The target is a PAAR domain-containing protein from Burkholderia.

Target sequence: MGTRMNLFGNAQIVVGDMTSHGGIVVSGSPTNSWHGRPIVRKGDTVTCPKCSPHIFKVAEGLEHCTDTDGELPMAAEGHRTTCGAVLIAQAAPASLVSAHAAYVNGLRFDEQFILHDLDGNPIPEMPYKITTVDGVTIRGVTDKDGRTDRVMSGEAQVLTIEPDTERLFKNNKEA

Starting binder sequence: MKVLQRMRLKVEGSVYEVVIEEDEEGNLRARIRLVKRNPKLERPKRLELVLLEKDGEVHAILIEVKRR

In silico complex, binder last:
Amino acid sequence: MGTRMNLFGNAQIVVGDMTSHGGIVVSGSPTNSWHGRPIVRKGDTVTCPKCSPHIFKVAEGLEHCTDTDGELPMAAEGHRTTCGAVLIAQAAPASLVSAHAAYVNGLRFDEQFILHDLDGNPIPEMPYKITTVDGVTIRGVTDKDGRTDRVMSGEAQVLTIEPDTERLFKNNKEA
Amino acid sequence: MKVLQRMRLKVEGSVYEVVIEEDEEGNLRARIRLVKRNPKLERPKRLELVLLEKDGEVHAILIEVKRR
């Protein structure tokens, strides 16, 4: 279980954290990180499955606390994106390493994802949500090896995966 | 020591640098130092930074060191 940094009463946002719209922050500081995840600043890139064109920016940050790389205000839980979503500091990391690595490195997993925790262990029975570039949402629960259902596409596309927070609280098992 | 985060913190117009770092054993340390005075302030606060674990989080907390 990874820890979260709390800066002066503010829960620090890192790459892989989600928004209230079900989006994911996908860029952050090139030099400053927390447990292998870049810290997020005002102006960093975030996805959104609900709002077109599905790519937005972090709109707010701690105005008195800046990342020295670029002197950008650091993002915290409760700050907004340019589409109006609110940044959420996730509790313990259900690891988004596979989805983050695929997105950052330009890899596209148009078939299947494997979710791992920060120690590299597969995460079984994790509710997930896969979103296609055209906004289609596929929900499921990882199997015993941390694998998702396969997503079939006739063309290469960027797939977004995130924890399904509604199902996490209900402990539901759905595909 | 491995630097994890370096940030600037403005308090009462003065700018401080905060560094959070990790030694090779994984122990965390935080440092804060004044890097630019507010020229309108006769004496900027002496600040220290403490890290503590609470509810599964690491909290960075500012403490003012009292003057003699």
């Amino acid at each position: 279980m990874g820890t979260r940094m709390n800066l002066f009463g503010n829960a620090q946002i890192v790459v892989g954290d989600m928004t209230s719209h079900g989006g994911i922050v996908v860029s952050g500081s090139p030099t400053n990180s927390w447990h292998g995840r870049p810290i997020v600043r005002k102006g960093d890139t975030v996805t959104c499955p609900k709002c077109s064109p599905h790519i937005f920016k972090v709109a707010e940050g701690l105005e008195h606390c800046t990342d020295t790389d670029g002197e950008l205000p650091m993002a915290a839980e409760g700050h907004r994106t340019t589409c109006g979503a609110v940044l959420i500091a996730q509790a313990a990391p259900a690891s988004l390493v596979s989805a983050h690595a695929a997105y950052v490195n330009g890899l596209r997993f148009d078939e299947q994802f494997i979710l791992h925790d920060l120690d590299g262990n597969p995460i079984p029975e994790m509710p997930y949500k896969i979103t296609t570039v055209d906004g289609v949402t596929i929900r499921g629960v990882t199997d015993k090896d941390g694998r998702t259902d396969r997503v079939m596409s006739g063309e290469a596309q960027v797939l977004t995966i995130e924890p399904d927070t509604e199902r996490l609280f209900k402990n539901n098992k759905e595909a | 020591m491995k630097v994890l985060q370096r940030m600037r913190l403005k308090v009462e117009g003065s700018v401080y640098e905060v560094v959070i770092e990790e030694d090779e054993e994984g122990n965390l340390r935080a440092r804060i130092r004044l890097v630019k005075r507010n020229p309108k302030l006769e004496r900027p606060k002496r600040l220290e930074l403490v890290l503590l674990e609470k509810d599964g989080e690491v909290h960075a907390i500012l403490i003012e060191v009292k003057r003699r």

Every structure here is computed rather than measured, and so is every verdict on whether a change helps binding, harms it or leaves it alone.

## Variant 1: positions 8 and 9

The first variant changes R to K at position 8 and L to M at position 9, both in the binder's first strand. The modelled interface deteriorates, and the starting design remains the parent sequence.

K8 keeps the backbone hydrogen bond to target T66 and adds a salt bridge to target E71, while M9 lies against target F8 and C65 as leucine does. However, the binder moves, and its K10 loses side-chain contact with target H64. A new salt bridge does not guarantee a better interface.

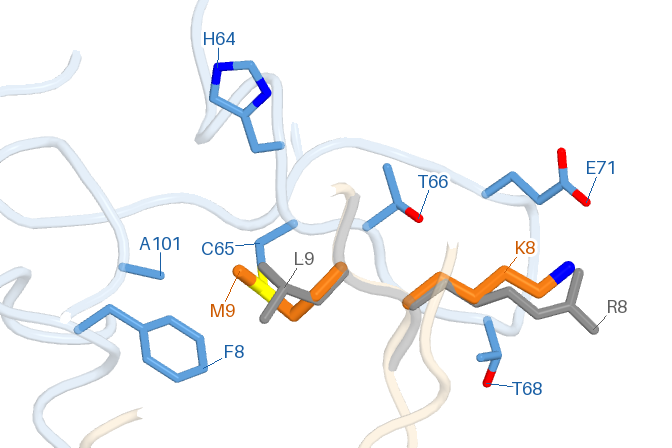
R to K at position 8 and L to M at position 9 near target F8, C65, T66 and E71, with old side chains gray, new ones orange and target residues blue. The close-ups each come from a single predicted structure, whose polar contacts are dashed; a bond that most other predictions lack is treated as absent in the text.

## Variant 2: positions 5 and 56

Here Q becomes V at position 5, in the first strand, and G becomes K at position 56, in a loop. By the model, this binder is less likely to bind.

The parent's Q5 hydrogen-bonds to target Q12 and rests against N32 and I39. Valine's side chain cannot hydrogen-bond, and it meets target W34 and H35 in a different binding arrangement. G56 only grazes target residues 2 to 4, and K56 finds no lasting partner. Either replacement could be responsible.

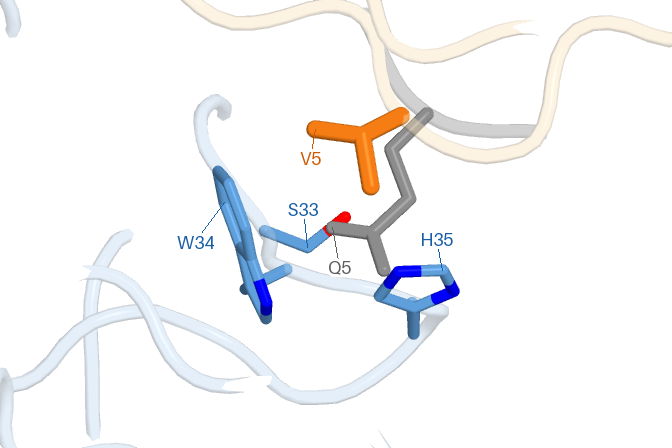
Q to V at position 5, beside target S33, W34 and H35.

## Variant 3: position 4

With L to I at position 4, the modelled interface is about as good as before, and the parent stays.

Both isomers make a backbone hydrogen bond to target S33 and lean on W34. A small movement adds contacts elsewhere, including a hydrogen bond from binder N27 to target S98, with no net benefit. This first-strand site seems indifferent to where the side chain branches.

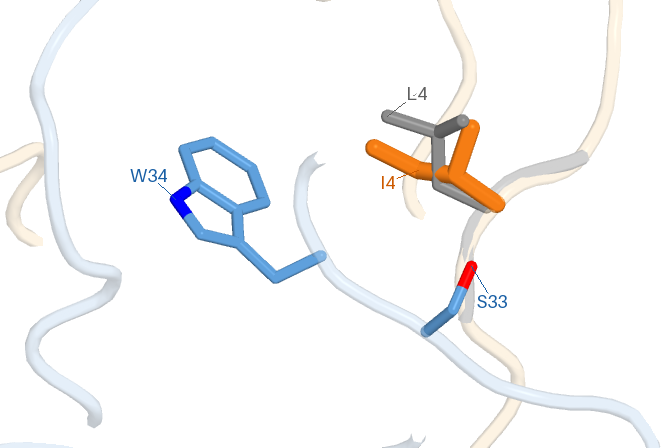
L to I at position 4, next to target S33 and W34.

## Variant 4: positions 5 and 7

Q to N at position 5 is paired with M to R at position 7. The model rates this variant less likely to bind.

The parent's M7 sits among target L7, C65 and M74, a nonpolar patch that would suit a charge poorly. The binder docks differently, with R7 taking over the hydrogen bond to target Q12 and lying against M5, N32, W34 and I39. N5 is left touching target W34. Both original roles are lost, so the blame cannot be divided.

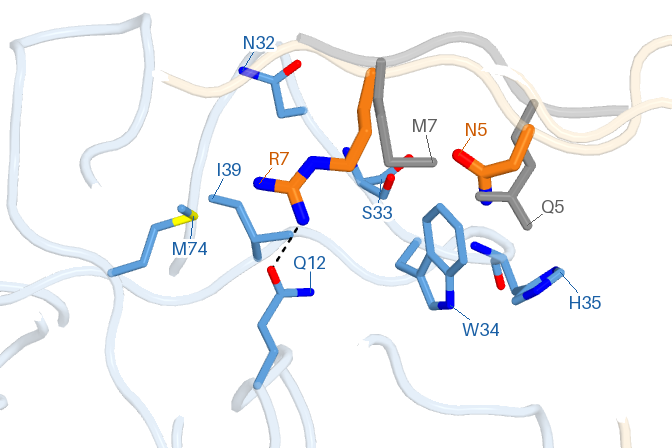
Q to N at position 5 and M to R at position 7, among target Q12, N32, W34 and I39.

## Variant 5: position 8

The single replacement R to M at position 8 makes the modelled interface deteriorate.

Methionine preserves the backbone bond to target T66 and the contact with T68. The binder even gains contacts with target L118 and P163 as it settles, so the contacts do not explain the decline. A polar side chain may be preferable here, although variant 1 suggests that polarity is not enough.

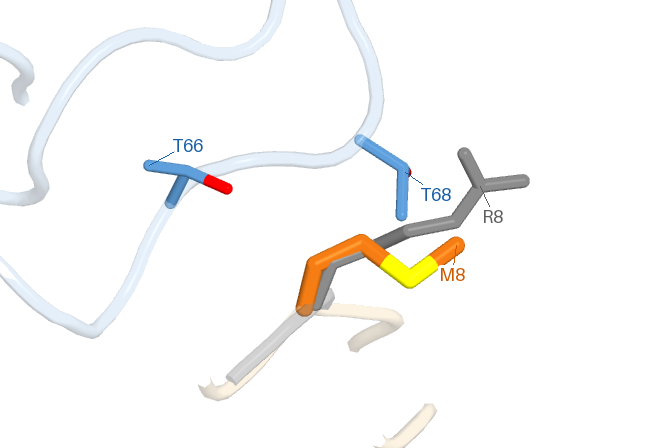
R to M at position 8, alongside target T66 and T68.

## Variant 6: positions 58 and 59

In the binder's fifth strand, V changes to L at position 58 and H to I at position 59. The result is less likely to bind, by the model.

Locally little changes: L58 still pairs with the backbone of target R4 and N6 and touches M5 and W34, while I59 lies against N6. Binder G56 gains a backbone bond to target R4, but the first strand loses backbone bonds to target S33 and T68. Refitting one strand may cost the other its grip.

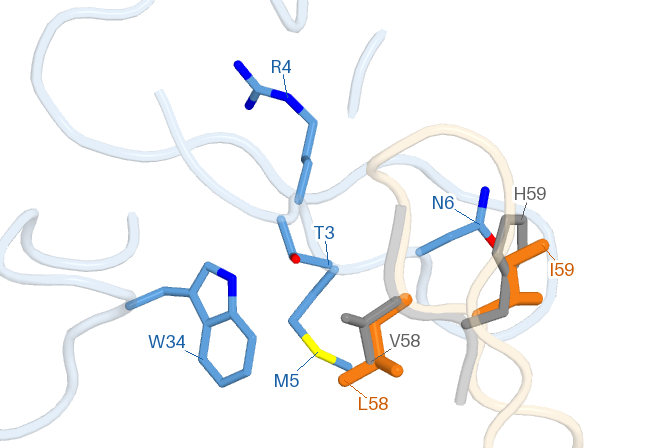
V to L at position 58 and H to I at position 59, with target R4, M5, N6 and W34.

## Variant 7: position 57

Replacing E with D at position 57 leaves the modelled interface at much the same level, so the parent is retained.

This fifth-strand residue touches target R4 in both designs. The shorter aspartate keeps the negative charge and adds a hydrogen bond to the R4 backbone, which apparently counts for little.

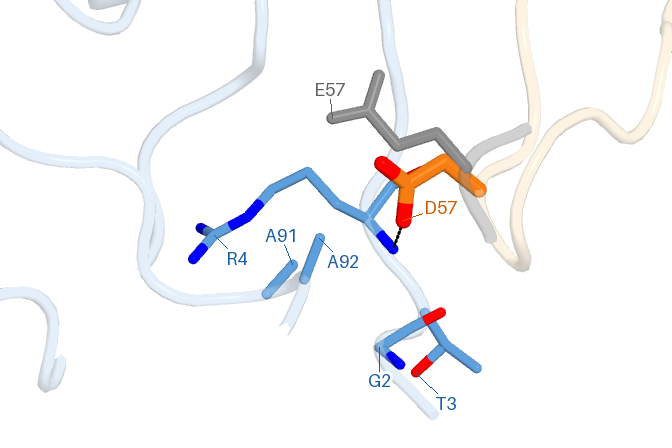
E to D at position 57, near target G2, T3 and R4.

## Variant 8: positions 8 and 60

This variant combines R to H at position 8 with A to L at position 60. The modelled interface improves, and this becomes the parent sequence.

H8 retains the contacts with target T66 and T68 and adds a hydrogen bond to E71. In the fifth strand, L60 keeps alanine's backbone bonds to target N6 and F8, and its larger side chain reaches F8 as well as L7. Binder M7 loses touch with target L7, while binder E53 meets target M1. Fuller hydrophobic packing and the new hydrogen bond are both plausible causes, and neither is tested alone.

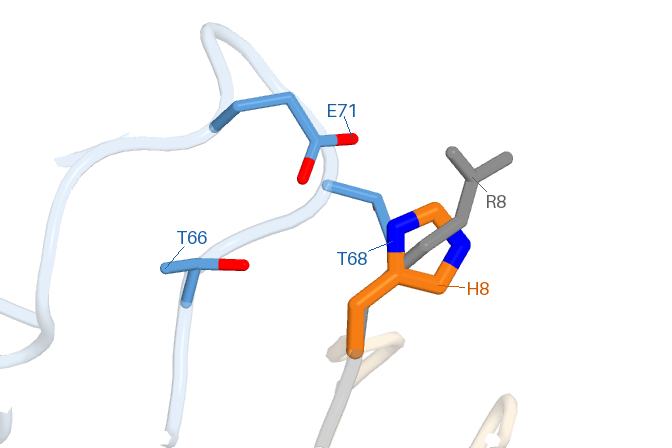
R to H at position 8, facing target T66, T68 and E71.

## Variant 9: position 59

Next comes H to R at position 59. The model finds the variant more likely to bind, and it is carried forward as the parent.

Arginine lies against target N6 just as histidine does. The binder adjusts its seating, and its E53 parts from target M1. The gain belongs to this lone replacement, but no new contact accounts for it.

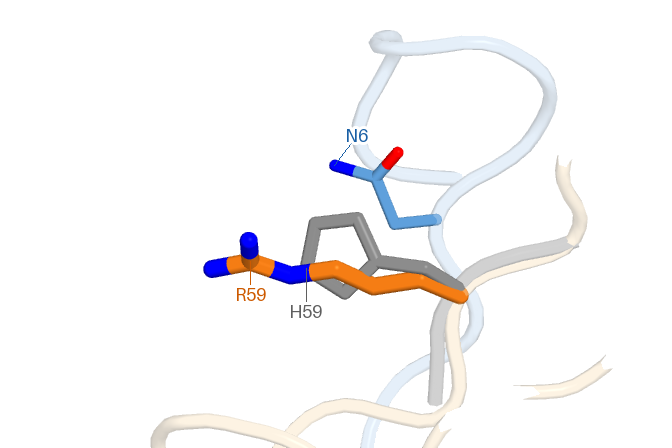
H to R at position 59, beside target N6.

## Variant 10: positions 10 and 57

K to R at position 10, together with E to P at position 57, has no appreciable effect on predicted binding. The parent stands.

In the first strand, R10 reproduces lysine's backbone bond and side-chain contact with target H64. The parent's E57 now hydrogen-bonds to target N6, whereas proline merely brushes R4 and N6. That bond therefore looks dispensable.

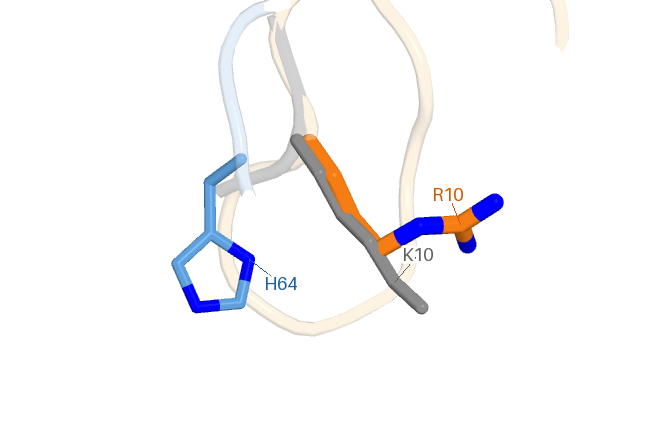
K to R at position 10, against target H64.

## Variant 11: position 5

Q to N at position 5 now appears on its own. By the model, the binder is far less likely to bind.

The parent's Q5 hydrogen-bonds to target Q12 and the S33 backbone while resting on N32 and I39. With asparagine, no reliable complex emerges, so new contacts cannot be described. The amide group is the same but sits one methylene closer to the backbone, which suggests that reach matters. The shorter residues in variants 2 and 4 fit this reading.

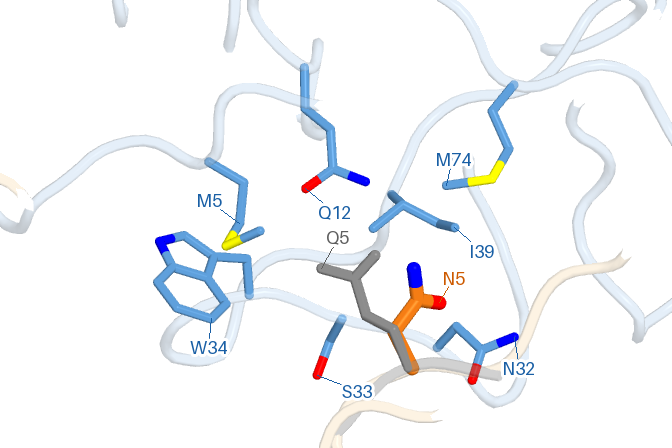
Q to N at position 5, overlaid on the parent's complex near target Q12, N32, S33 and I39.

## Variant 12: positions 58 and 59

The replacements are V to R at position 58 and R to M at position 59. The modelled interface deteriorates sharply.

The model cannot place this binder with any certainty. In the parent, V58 lies against target M5 and W34, where a long, charged side chain would probably fit badly. The variant also gives up the favorable R59 beside target N6, so both changes may contribute.

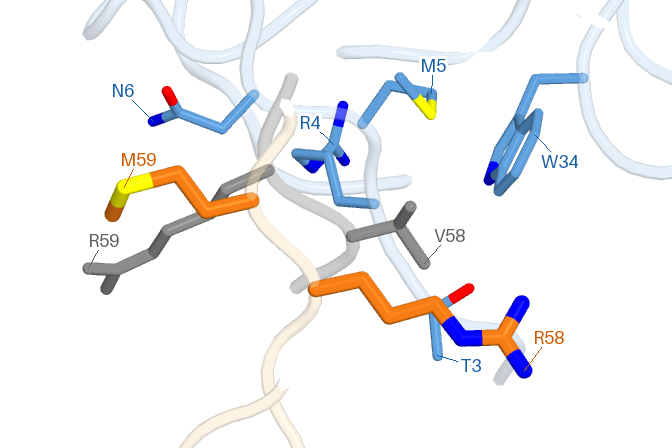
V to R at position 58 and R to M at position 59, overlaid on the parent's complex near target M5, N6 and W34.

## Variant 13: position 60

Changing L to Y at position 60 makes the binder much less likely to bind, according to the model.

Leucine nestles against target L7 and F8. Tyrosine instead meets target T3, M5 and W34 in a rearranged complex, keeping the backbone bond to N6 but losing the one to F8. Since alanine and leucine are both accommodated, the hydroxyl-bearing ring is probably too bulky or too polar for this site.

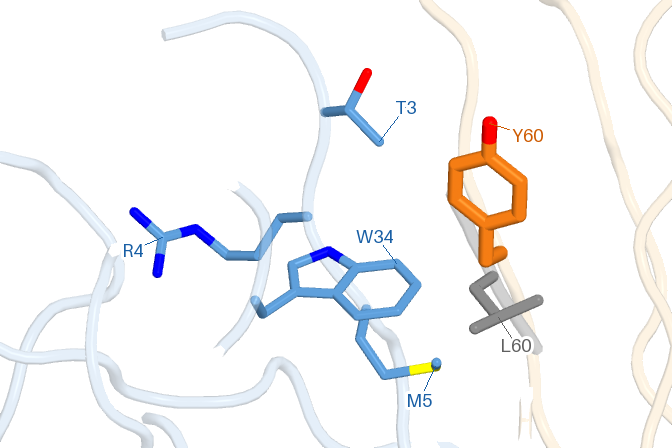
L to Y at position 60, with target T3, M5 and W34.

## Variant 14: positions 21 and 52

E becomes Y at position 21, in the second strand, and L becomes Q at position 52, in the fourth. The modelled interface improves, making this the new parent.

Neither position holds a persistent contact with the target, before or after. The visible difference is that binder M7 regains its contact with target L7. The effect may be indirect, through the way the binder's sheet supports its contacting strands, and cannot be assigned to either replacement.

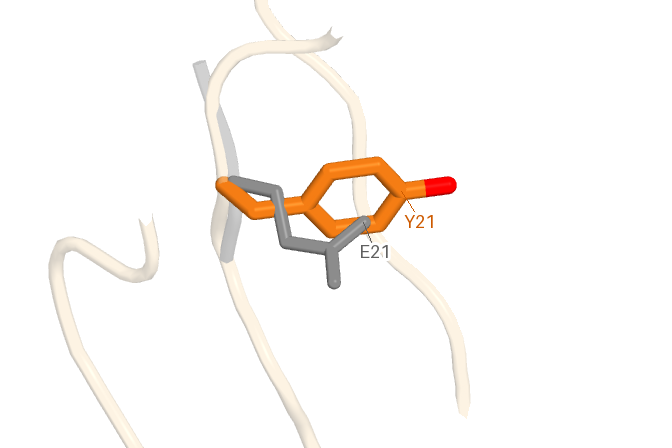
E to Y at position 21, with no target residue near enough to show.

## Variant 15: positions 10 and 62

With K to Y at position 10 and L to I at position 62, the binder is about as likely to bind, by the model. Neither replacement is kept.

Y10 maintains the interactions with target H64, extends to T66 and hydrogen-bonds to E71. In the fifth strand, I62 touches target F8 as leucine does. Once again, an added bond to E71 brings no evident gain.

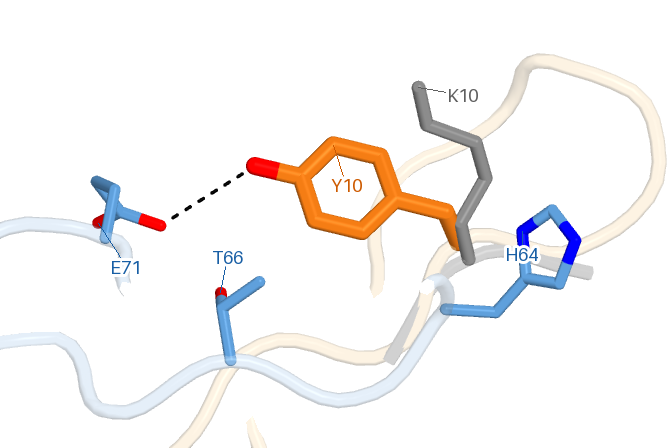
K to Y at position 10, near target H64, T66 and E71.

## Variant 16: positions 49 and 57

L to V at position 49 accompanies E to M at position 57. The modelled interface holds steady overall, and the parent is unchanged.

In the fourth strand, the shorter V49 hardly reaches target F8, which leucine contacts. M57 stays against target N6 without glutamate's hydrogen bond, and binder M7 slips off target L7. These contacts seem to be ones the design can spare.

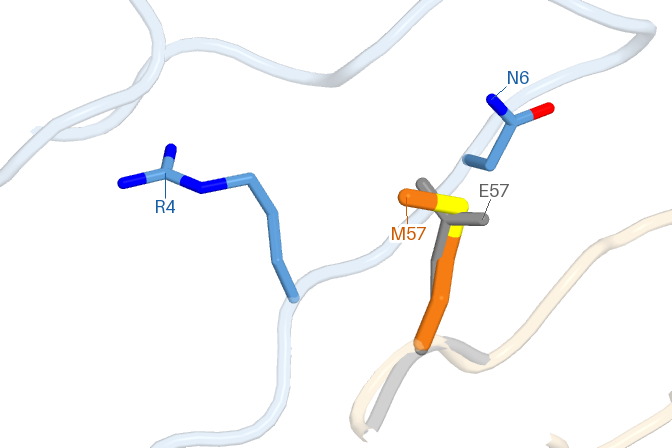
E to M at position 57, beside target R4 and N6.

## Variant 17: positions 28 and 58

This variant carries L to R at position 28, in the third strand, and V to E at position 58. Its modelled interface deteriorates greatly, and it is set aside.

In the parent, both nonpolar residues press against target W34, and V58 also touches M5. The charged replacements instead hydrogen-bond to target T3 in a different docking arrangement, and position 58 loses its backbone pairing with target R4 and N6. The likely lesson is that the surface around W34 needs hydrophobic partners.

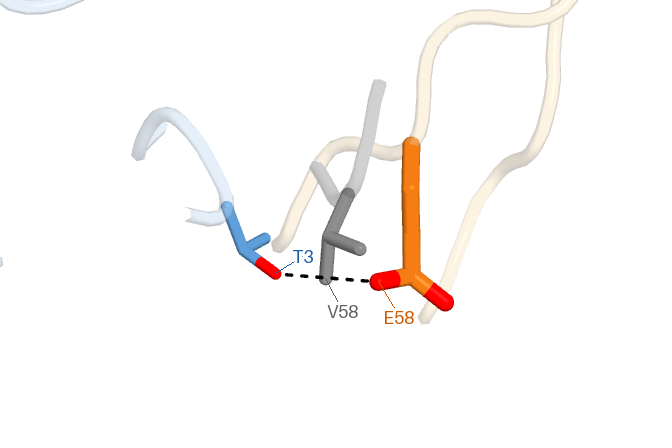
V to E at position 58, next to target T3.

## What the predictions favor

The best design is variant 14, which the model confidently places on the target and rates far more likely to bind than the start. It carries R to H at position 8, E to Y at position 21, L to Q at position 52, H to R at position 59 and A to L at position 60.

Final binder sequence: MKVLQRMHLKVEGSVYEVVIYEDEEGNLRARIRLVKRNPKLERPKRLELVLQEKDGEVRLILIEVKRR

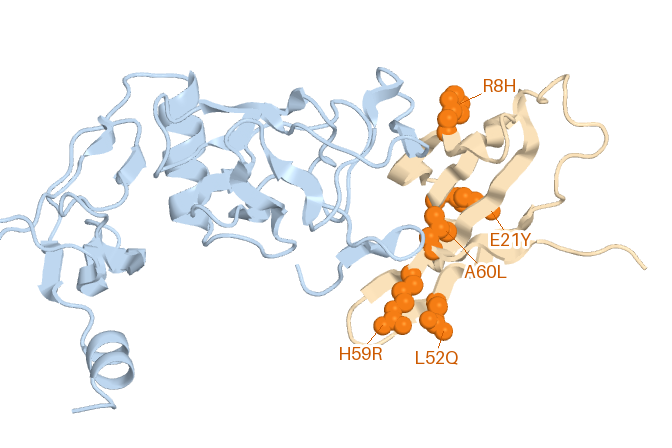
The final complex, with the target pale blue, the binder pale orange and side chains that differ from the start as orange spheres.

The predictions favor a binder that pairs two strands with the target's backbone. Binder positions 4 to 10 bond to target S33, N32, T68, T66 and H64, while positions 56 to 60 run along target R4, N6 and F8.

Among side chains, they favor glutamine at binder position 5, long enough to reach target Q12, and arginine at 59. Histidine at 8 and leucine at 60 are supported as a pair, as are tyrosine at 21 and glutamine at 52, away from the interface. The best design keeps hydrophobic residues at 7, against target L7, C65 and M74; at 28 and 58, against W34; and at 9, 60 and 62, around F8. Binder positions 4, 10, 49, 57 and 62 tolerate the alternatives tried.

The predictions argue against shortening position 5, or placing methionine at 8 or tyrosine at 60. Charges at 7, 28 and 58 also look unfavorable, though each is tested only alongside another replacement. An extra hydrogen bond or salt bridge is not in itself a sign of stronger predicted binding.